The target is the photosystem II reaction center protein Psb28 from Synechococcus sp.: MASIEFSPGIQEVPTQVRVLKSKTGNRGSAIFRFEDLKSDTQNILGMRMIDEEGELTTRNIRAKFLNGEFKALEVTYDMETEAEWDRFLRFMERFSAANQMGMA

The starting design is a 94-residue minibinder: MKKLKALIKKLKKDLSLSELFDVLEKAFSDDDEDESIKIKLVSMDENYLYVEFILTKNGKKYYGVFVLSSSLSSSSSSSSSKYKLYKYSVKLSQ

Co-folded model of the target and the binder:
């Protein structure tokens, strides 16, 4: 079962995922947006993407505010190699199926 | 629009996420002097997967979006999402 966690044991589902891949084929980036978090935002240090192969992690997390009010976390996962890309796609396929994203 | 029609045909099949990116990457790399497609962004929300692209044909630029819907694969070893073209739009840029 594939999941995303900011805090151990608390599963989160993004409201949107944006994916960019370069023409040269090896570099890519995924940006996850979370607008309805279950985790305590003040203690978030990283995001874990967990599946049967293990964990992918990133610390590139930015809080977004509108008029002083928290609106979302945006999390970026950068990939530099084809192997990283293929591993990420396997995670995303498992995650989308487990969470019925359409990704929803 | 020969390249666009070919891409649309491929997207009408049920594709895994990996297969989808493979199809898009090949379409992006097959430039013609008079027609090219450049993928700008792939995104997804709770309802659909979106592919934003720029089509250049005879010096004119068009902005387009493919909208793909998902379904779950019935594979017994695991579930996986499959994506198929639901609708698309193309309009002259600017």
């Amino acid at each position: 079962m594939a999941s995303i966690e900011f805090s151990p044991g608390i599963q989160e589902v993004p409201t949107q995922v944006r994916v960019l891949k370069s023409k040269t084929g090896n570099r890519g980036s995924a940006i996850f947006r979370f607008e309805d978090l279950k985790s305590d935002t003040q203690n978030i240090l990283g995001m874990r993407m967990i599946d049967e192969e293990g964990e992918l992690t990133t610390r590139n997390i930015r809080a977004k505010f509108l008029n002083g009010e928290f609106k979302a976390l945006e999390v970026t996962y950068d990939m530099e190699t084809e192997a990283e890309w293929d591993r990420f796609l396997r995670f995303m396929e498992r995650f989308s199926a487990a969470n019925q994203m359409g990704m929803a | 629009m020969k390249k666009l029609k070919a891409l649309i045909k491929k997207l009408k099949k049920d594709l895994s996420l990996s297969e989808l990116f493979d199809v898009l990457e090949k379409a992006f790399s097959d430039d013609d002097e008079d027609e090219s497609i450049k993928i700008k962004l792939v995104s997804m929300d709770e309802n659909y997967l979106y592919v934003e692209f720029i089509l250049t044909k005879n010096g004119k630029k068009y902005y387009g979006v493919f909208v793909l819907s998902s379904s779950l694969s019935s594979s017994s070893s695991s579930s996986s999402s499959k994506y198929k073209l639901y609708k698309y739009s193309v309009k002259l840029s600017q």

The site spans a target strand, T15 to K21, and a helical face that includes W85, L89, E93 and A97. The binder's first strand pairs with the target's through backbone hydrogen bonds from V42 and M44, while its second helix sets L17 and F21 against the helical face. Every structure here is a computed model, and every binding outcome a prediction rather than a measurement.

Is the S18→P variant a poorer binder than the starting design? Yes, it is predicted to be poorer, so the start remains the current lead. The backbone of S18, in the binder's second helix, hydrogen-bonds to target E93. Proline has no amide hydrogen to donate, a plausible cause, though the variant gives no reliable pose to check.

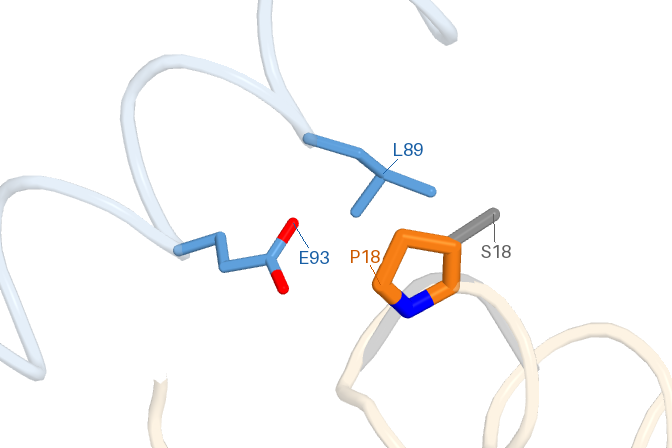
S18→P near target L89 and E93, with the old side chain gray, the new one orange and target residues blue. Each close-up shows one of several predicted models, with close polar atoms joined by dashes; some don't hold up in repeat predictions, and the text doesn't count them.

Does V42→F/L49→I reduce how well the binder holds on? Yes, the predicted hold is reduced. Binder V42 pairs with the backbone of target V19, whereas L49, in the binder's second strand, has no steady partner on the target. The variant cannot be placed with confidence, and neither substitution can be blamed alone.

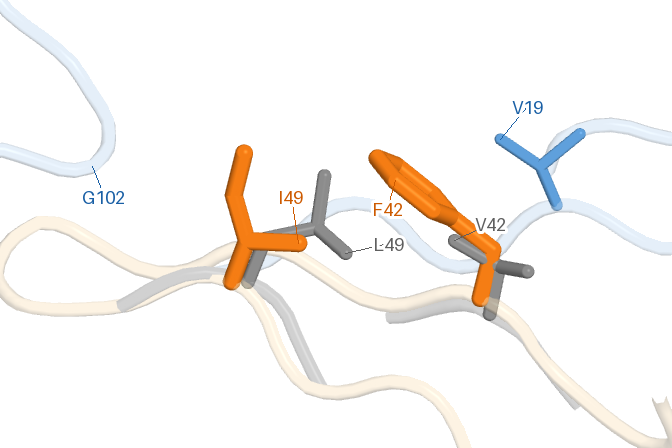
V42→F/L49→I with target V19 and G102.

Before D45→R goes on the order sheet, does it hurt binding? No, it is predicted to be essentially neutral. This loop aspartate only grazes the target. Arginine packs against and hydrogen-bonds to target Q16, and binder S18 gains a hydrogen bond to target E93, but the new positive charge lies near target R33, perhaps cancelling the benefit. The lead stays.

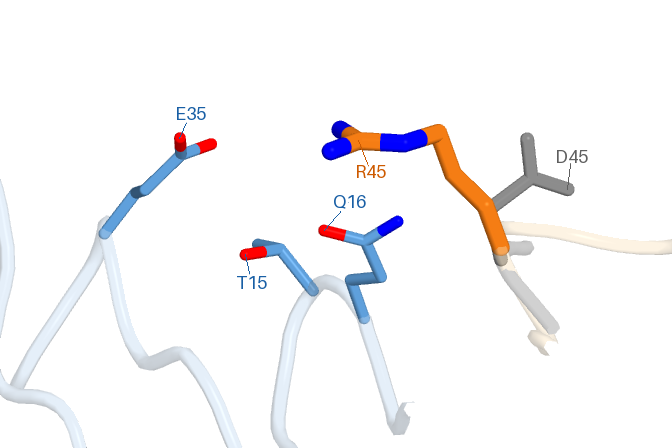
D45→R with target T15, Q16 and E35.

Is S18→N/S81→M a poorer binder than the current lead? Yes, it is modelled as poorer. In the lead, S18 bonds to target E93, and S81, in the binder's fourth strand, brushes target E93, S96 and A97. Without a trustworthy pose for the variant, the loss goes unexplained.

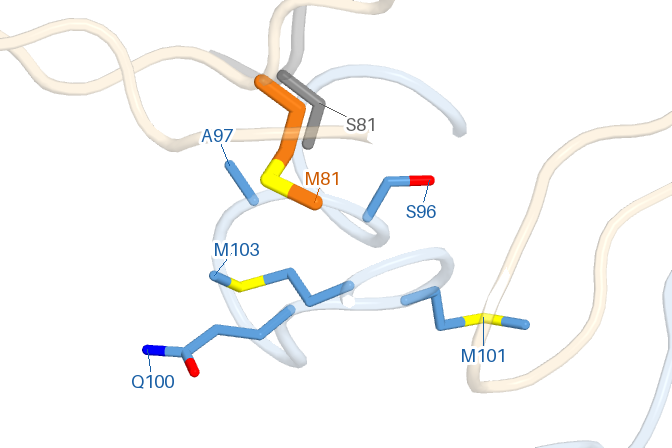
S81→M with target S96, A97, Q100, M101 and M103.

Does S18→K/S81→V loosen the hold? No, the predicted hold becomes firmer, and this variant is now the current lead. K18 keeps the backbone bond to target E93 and adds a salt bridge to target D86. V81 settles against target S96, A97 and M103, where serine made little contact. Both charge pairing and nonpolar packing plausibly help, but their shares cannot be separated.

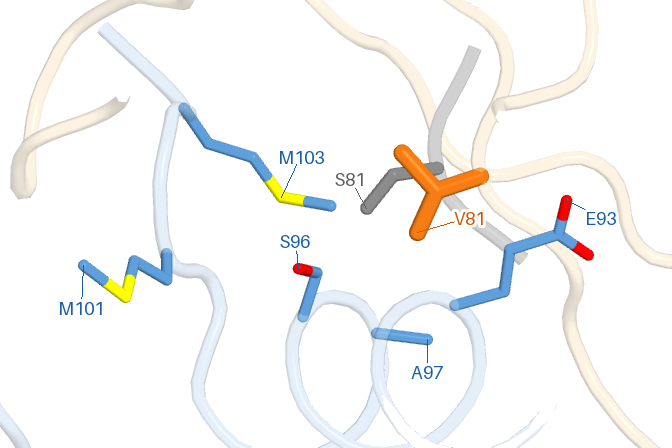
S81→V with target S96, A97 and M103.

Suppose we order K38→D/E46→K: does binding suffer? No, it is predicted to improve greatly, and both substitutions carry forward. Position 38, in the binder's first strand, has no steady target contact before or after, and loop position 46 keeps its backbone bonds to target G102 and M103. These contacts do not explain the gain, although longer-range electrostatics might.

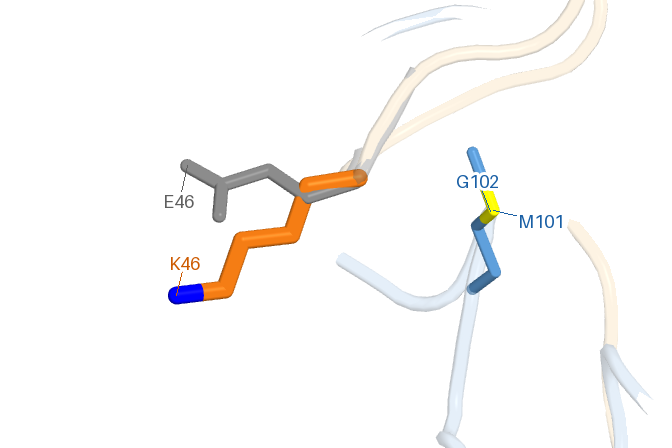
E46→K with target M101 and G102.

Is M44→R/S70→K a poorer binder than the current lead? Yes, far poorer in the prediction. Binder M44 pairs with the backbone of target V17 and rests against target M101, while S70, in the binder's third strand, hydrogen-bonds to the backbone of target G102. No dependable pose emerges for the variant. Long, charged side chains may be hard to accommodate at one or both positions.

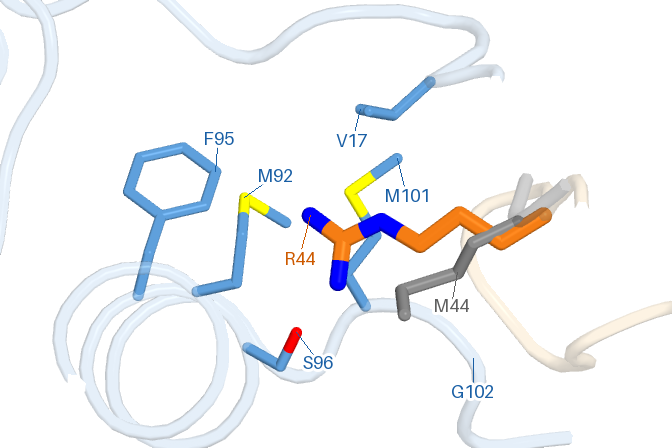
M44→R laid onto the current lead's pose, with target V17, M92, F95 and M101.

May I ask whether K18→F/K46→M reduces the hold? Yes, the computed hold is reduced. F18 lies against target D86, L89, R90 and E93 and makes a backbone bond to E93, but cannot form lysine's salt bridge with D86. Binder M46 trades the backbone bonds to target G102 and M103 for contact with target A104, which binder Y48 no longer touches. The new packing apparently does not repay the lost polar interactions.

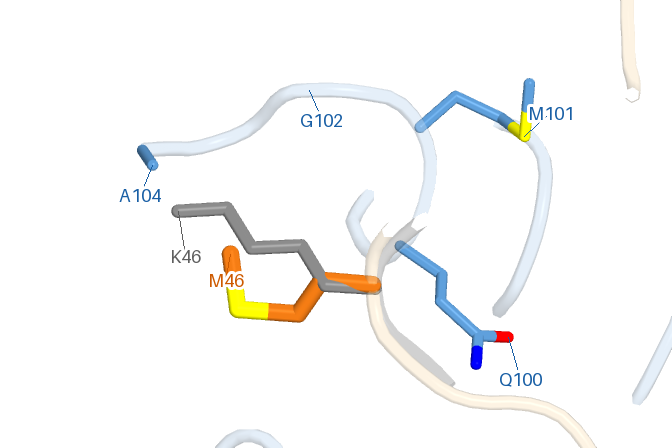
K46→M with target Q100, M101, G102 and A104.

Before we order F28→Q, does it hurt binding? No, it is predicted to help, and it joins the current lead. Both side chains, on the binder's second helix, pack against target K23, so the contact alone gives no explanation. A polar amide may suit the surroundings of that lysine better than an aromatic ring does.

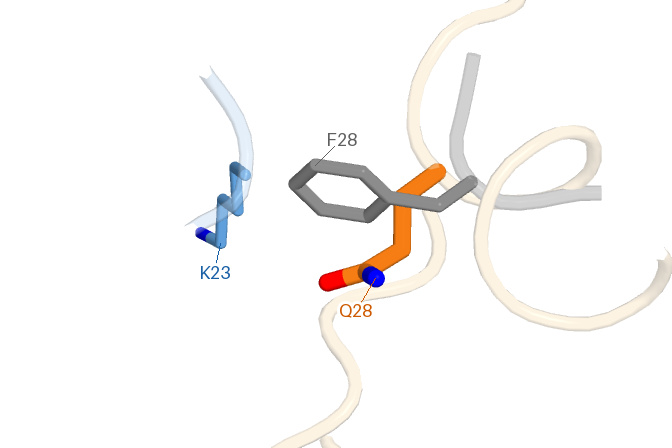
F28→Q with target K23.

Is E25→Q a poorer binder than the current lead? No, it is modelled as equivalent, and E25 stays. This helix position exchanges a salt bridge with target K21 for a hydrogen bond to the backbone of target K23. One polar contact seems able to stand in for the other.

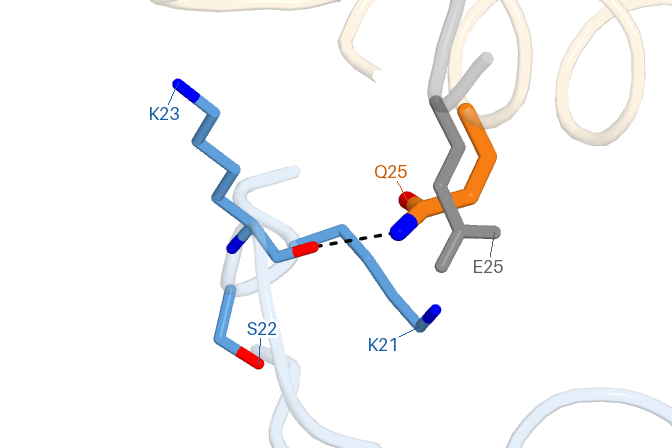
E25→Q with target K21, S22 and K23.

Does K18→N/K46→H weaken the binder's hold? Yes, the predicted hold is weaker. N18 still touches target L89 but loses the salt bridges that the current lead's K18 makes with target E82 and D86. H46 retains the backbone bonds to target G102 and M103. The lost charge pairing is the visible suspect, though the histidine may also matter.

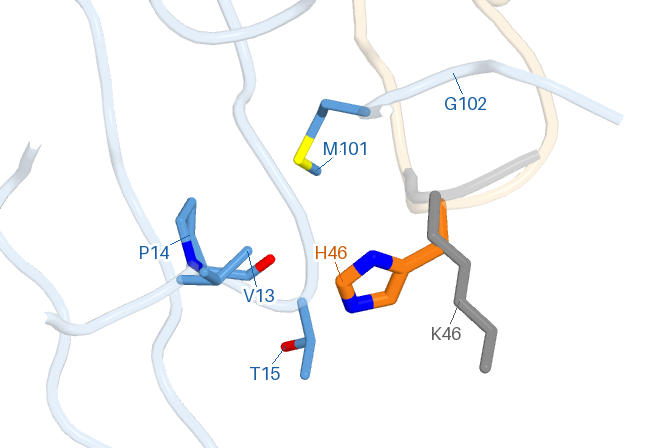
K46→H with target T15, M101 and G102.

If D38→R goes on the order sheet, does binding suffer? No, the expected effect is neutral, and the lead is unchanged. In the current lead's model, D38 now forms a salt bridge with target K23. Arginine gives that up, while binder N47 gains packing against target A104. The bridge appears dispensable.

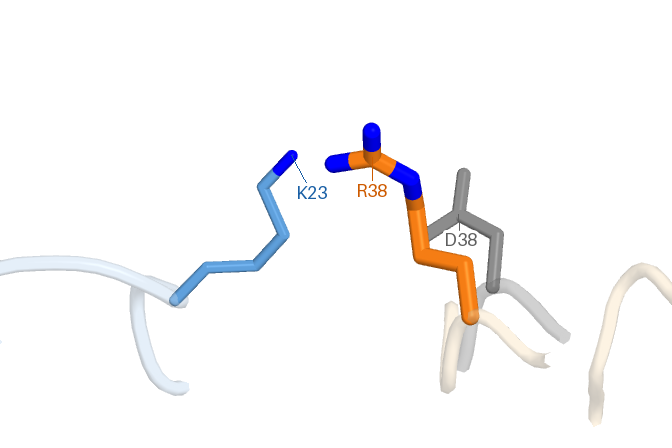
D38→R with target K23.

Is D38→E a poorer binder than the current lead? No, it is predicted to be equivalent, so D38 remains. Glutamate keeps the negative charge but only skims target K23, again suggesting that the aspartate's salt bridge contributes little.

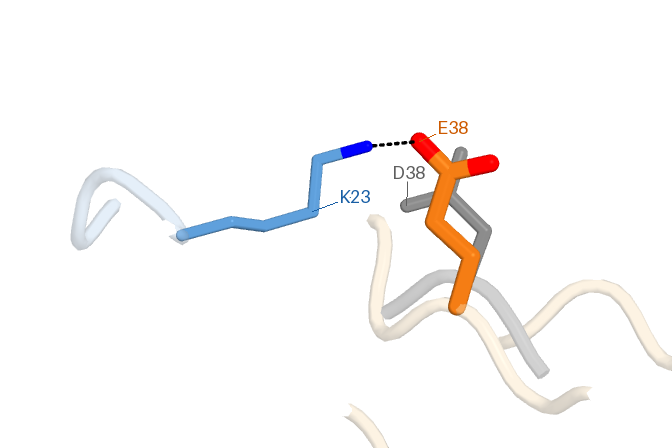
D38→E with target K23.

Does V42→Q/D45→T reduce the hold? Yes, the modelled hold falls sharply. Q42 and T45 keep their backbone bonds to target V19 and G102, respectively. Binder T45 and S43 even gain packing against target Q16, as does binder M44 against target M92. Binder K18 gains a backbone bond to target E93 but loses its bridge to target E82. These shifts hardly explain so large a fall; losing valine's preference for a strand may contribute.

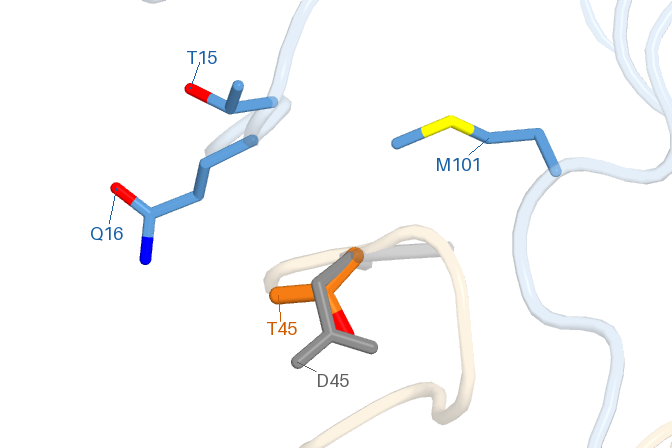
D45→T with target T15, Q16 and M101.

Would ordering D38→T cost us any binding? No, it is computed to be essentially neutral, and the lead stands. Threonine packs against target K23 in place of the salt bridge. Since acidic, basic and neutral residues fare alike here, the earlier gain from K38→D/E46→K may owe more to position 46, though no variant isolates it.

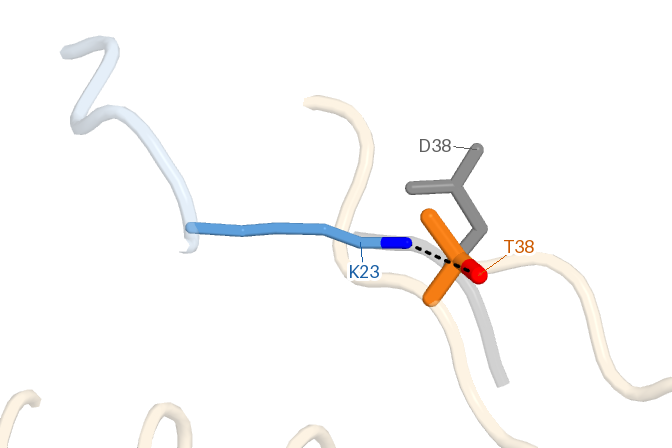
D38→T with target K23.

Is V42→I/K46→P a poorer binder than the current lead? Yes, it is predicted to be poorer. I42 keeps its backbone pairing with target V19, and P46 with target G102 and M103. Farther off, binder K18 loses its bridge to target E82 and its contact with target L89, and binder F21 leaves target W85. A bulkier strand residue or a stiffer loop may shift how the helix sits.

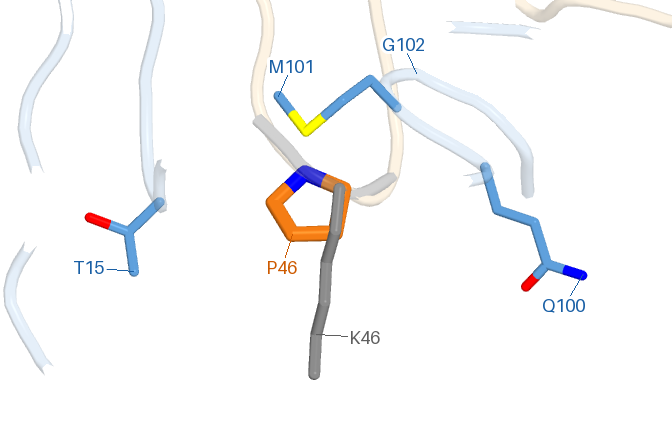
K46→P with target T15, Q100, M101 and G102.

The best design in this ranked series carries S18→K/F28→Q/K38→D/E46→K/S81→V. It is predicted to bind far better than the start, with a confidently modelled interface.

Its sequence is: MKKLKALIKKLKKDLSLKELFDVLEKAQSDDDEDESIDIKLVSMDKNYLYVEFILTKNGKKYYGVFVLSSSLSSSSSSSSVKYKLYKYSVKLSQ

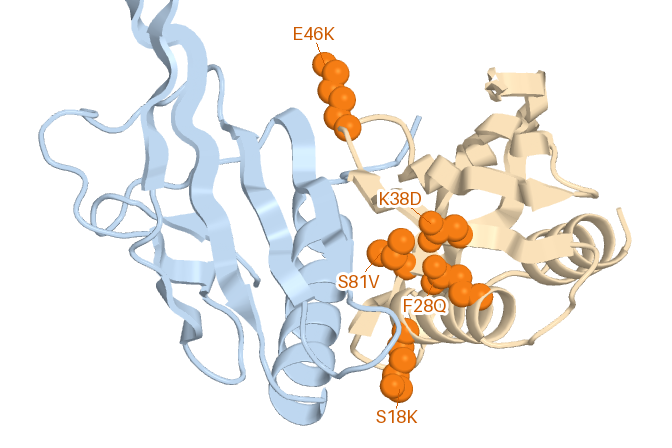
The final complex, with the target pale blue, the binder pale orange and side chains that differ from the start as orange spheres.

What, then, does this target want from a binder? The predictions favor backbone pairing, from binder V42 and M44 to target V19 and V17, and from binder loop 45–47 to the target's tail, G102 to A104. Around this they favor nonpolar packing: binder L17 and F21 by target L89, and binder L72 and V81 by target A97 and M103. They also favor lysine at binder position 18, facing target E82 and D86, lysine at 46, and glutamine over phenylalanine at 28, although only that last preference is established by a substitution made alone.

Binder positions 25, 38 and 45 tolerate the single substitutions tried. The predictions disfavor proline at 18 and, with the caution that paired substitutions demand, replacing V42, K18 or K46, or putting long, positively charged side chains at 44 and 70.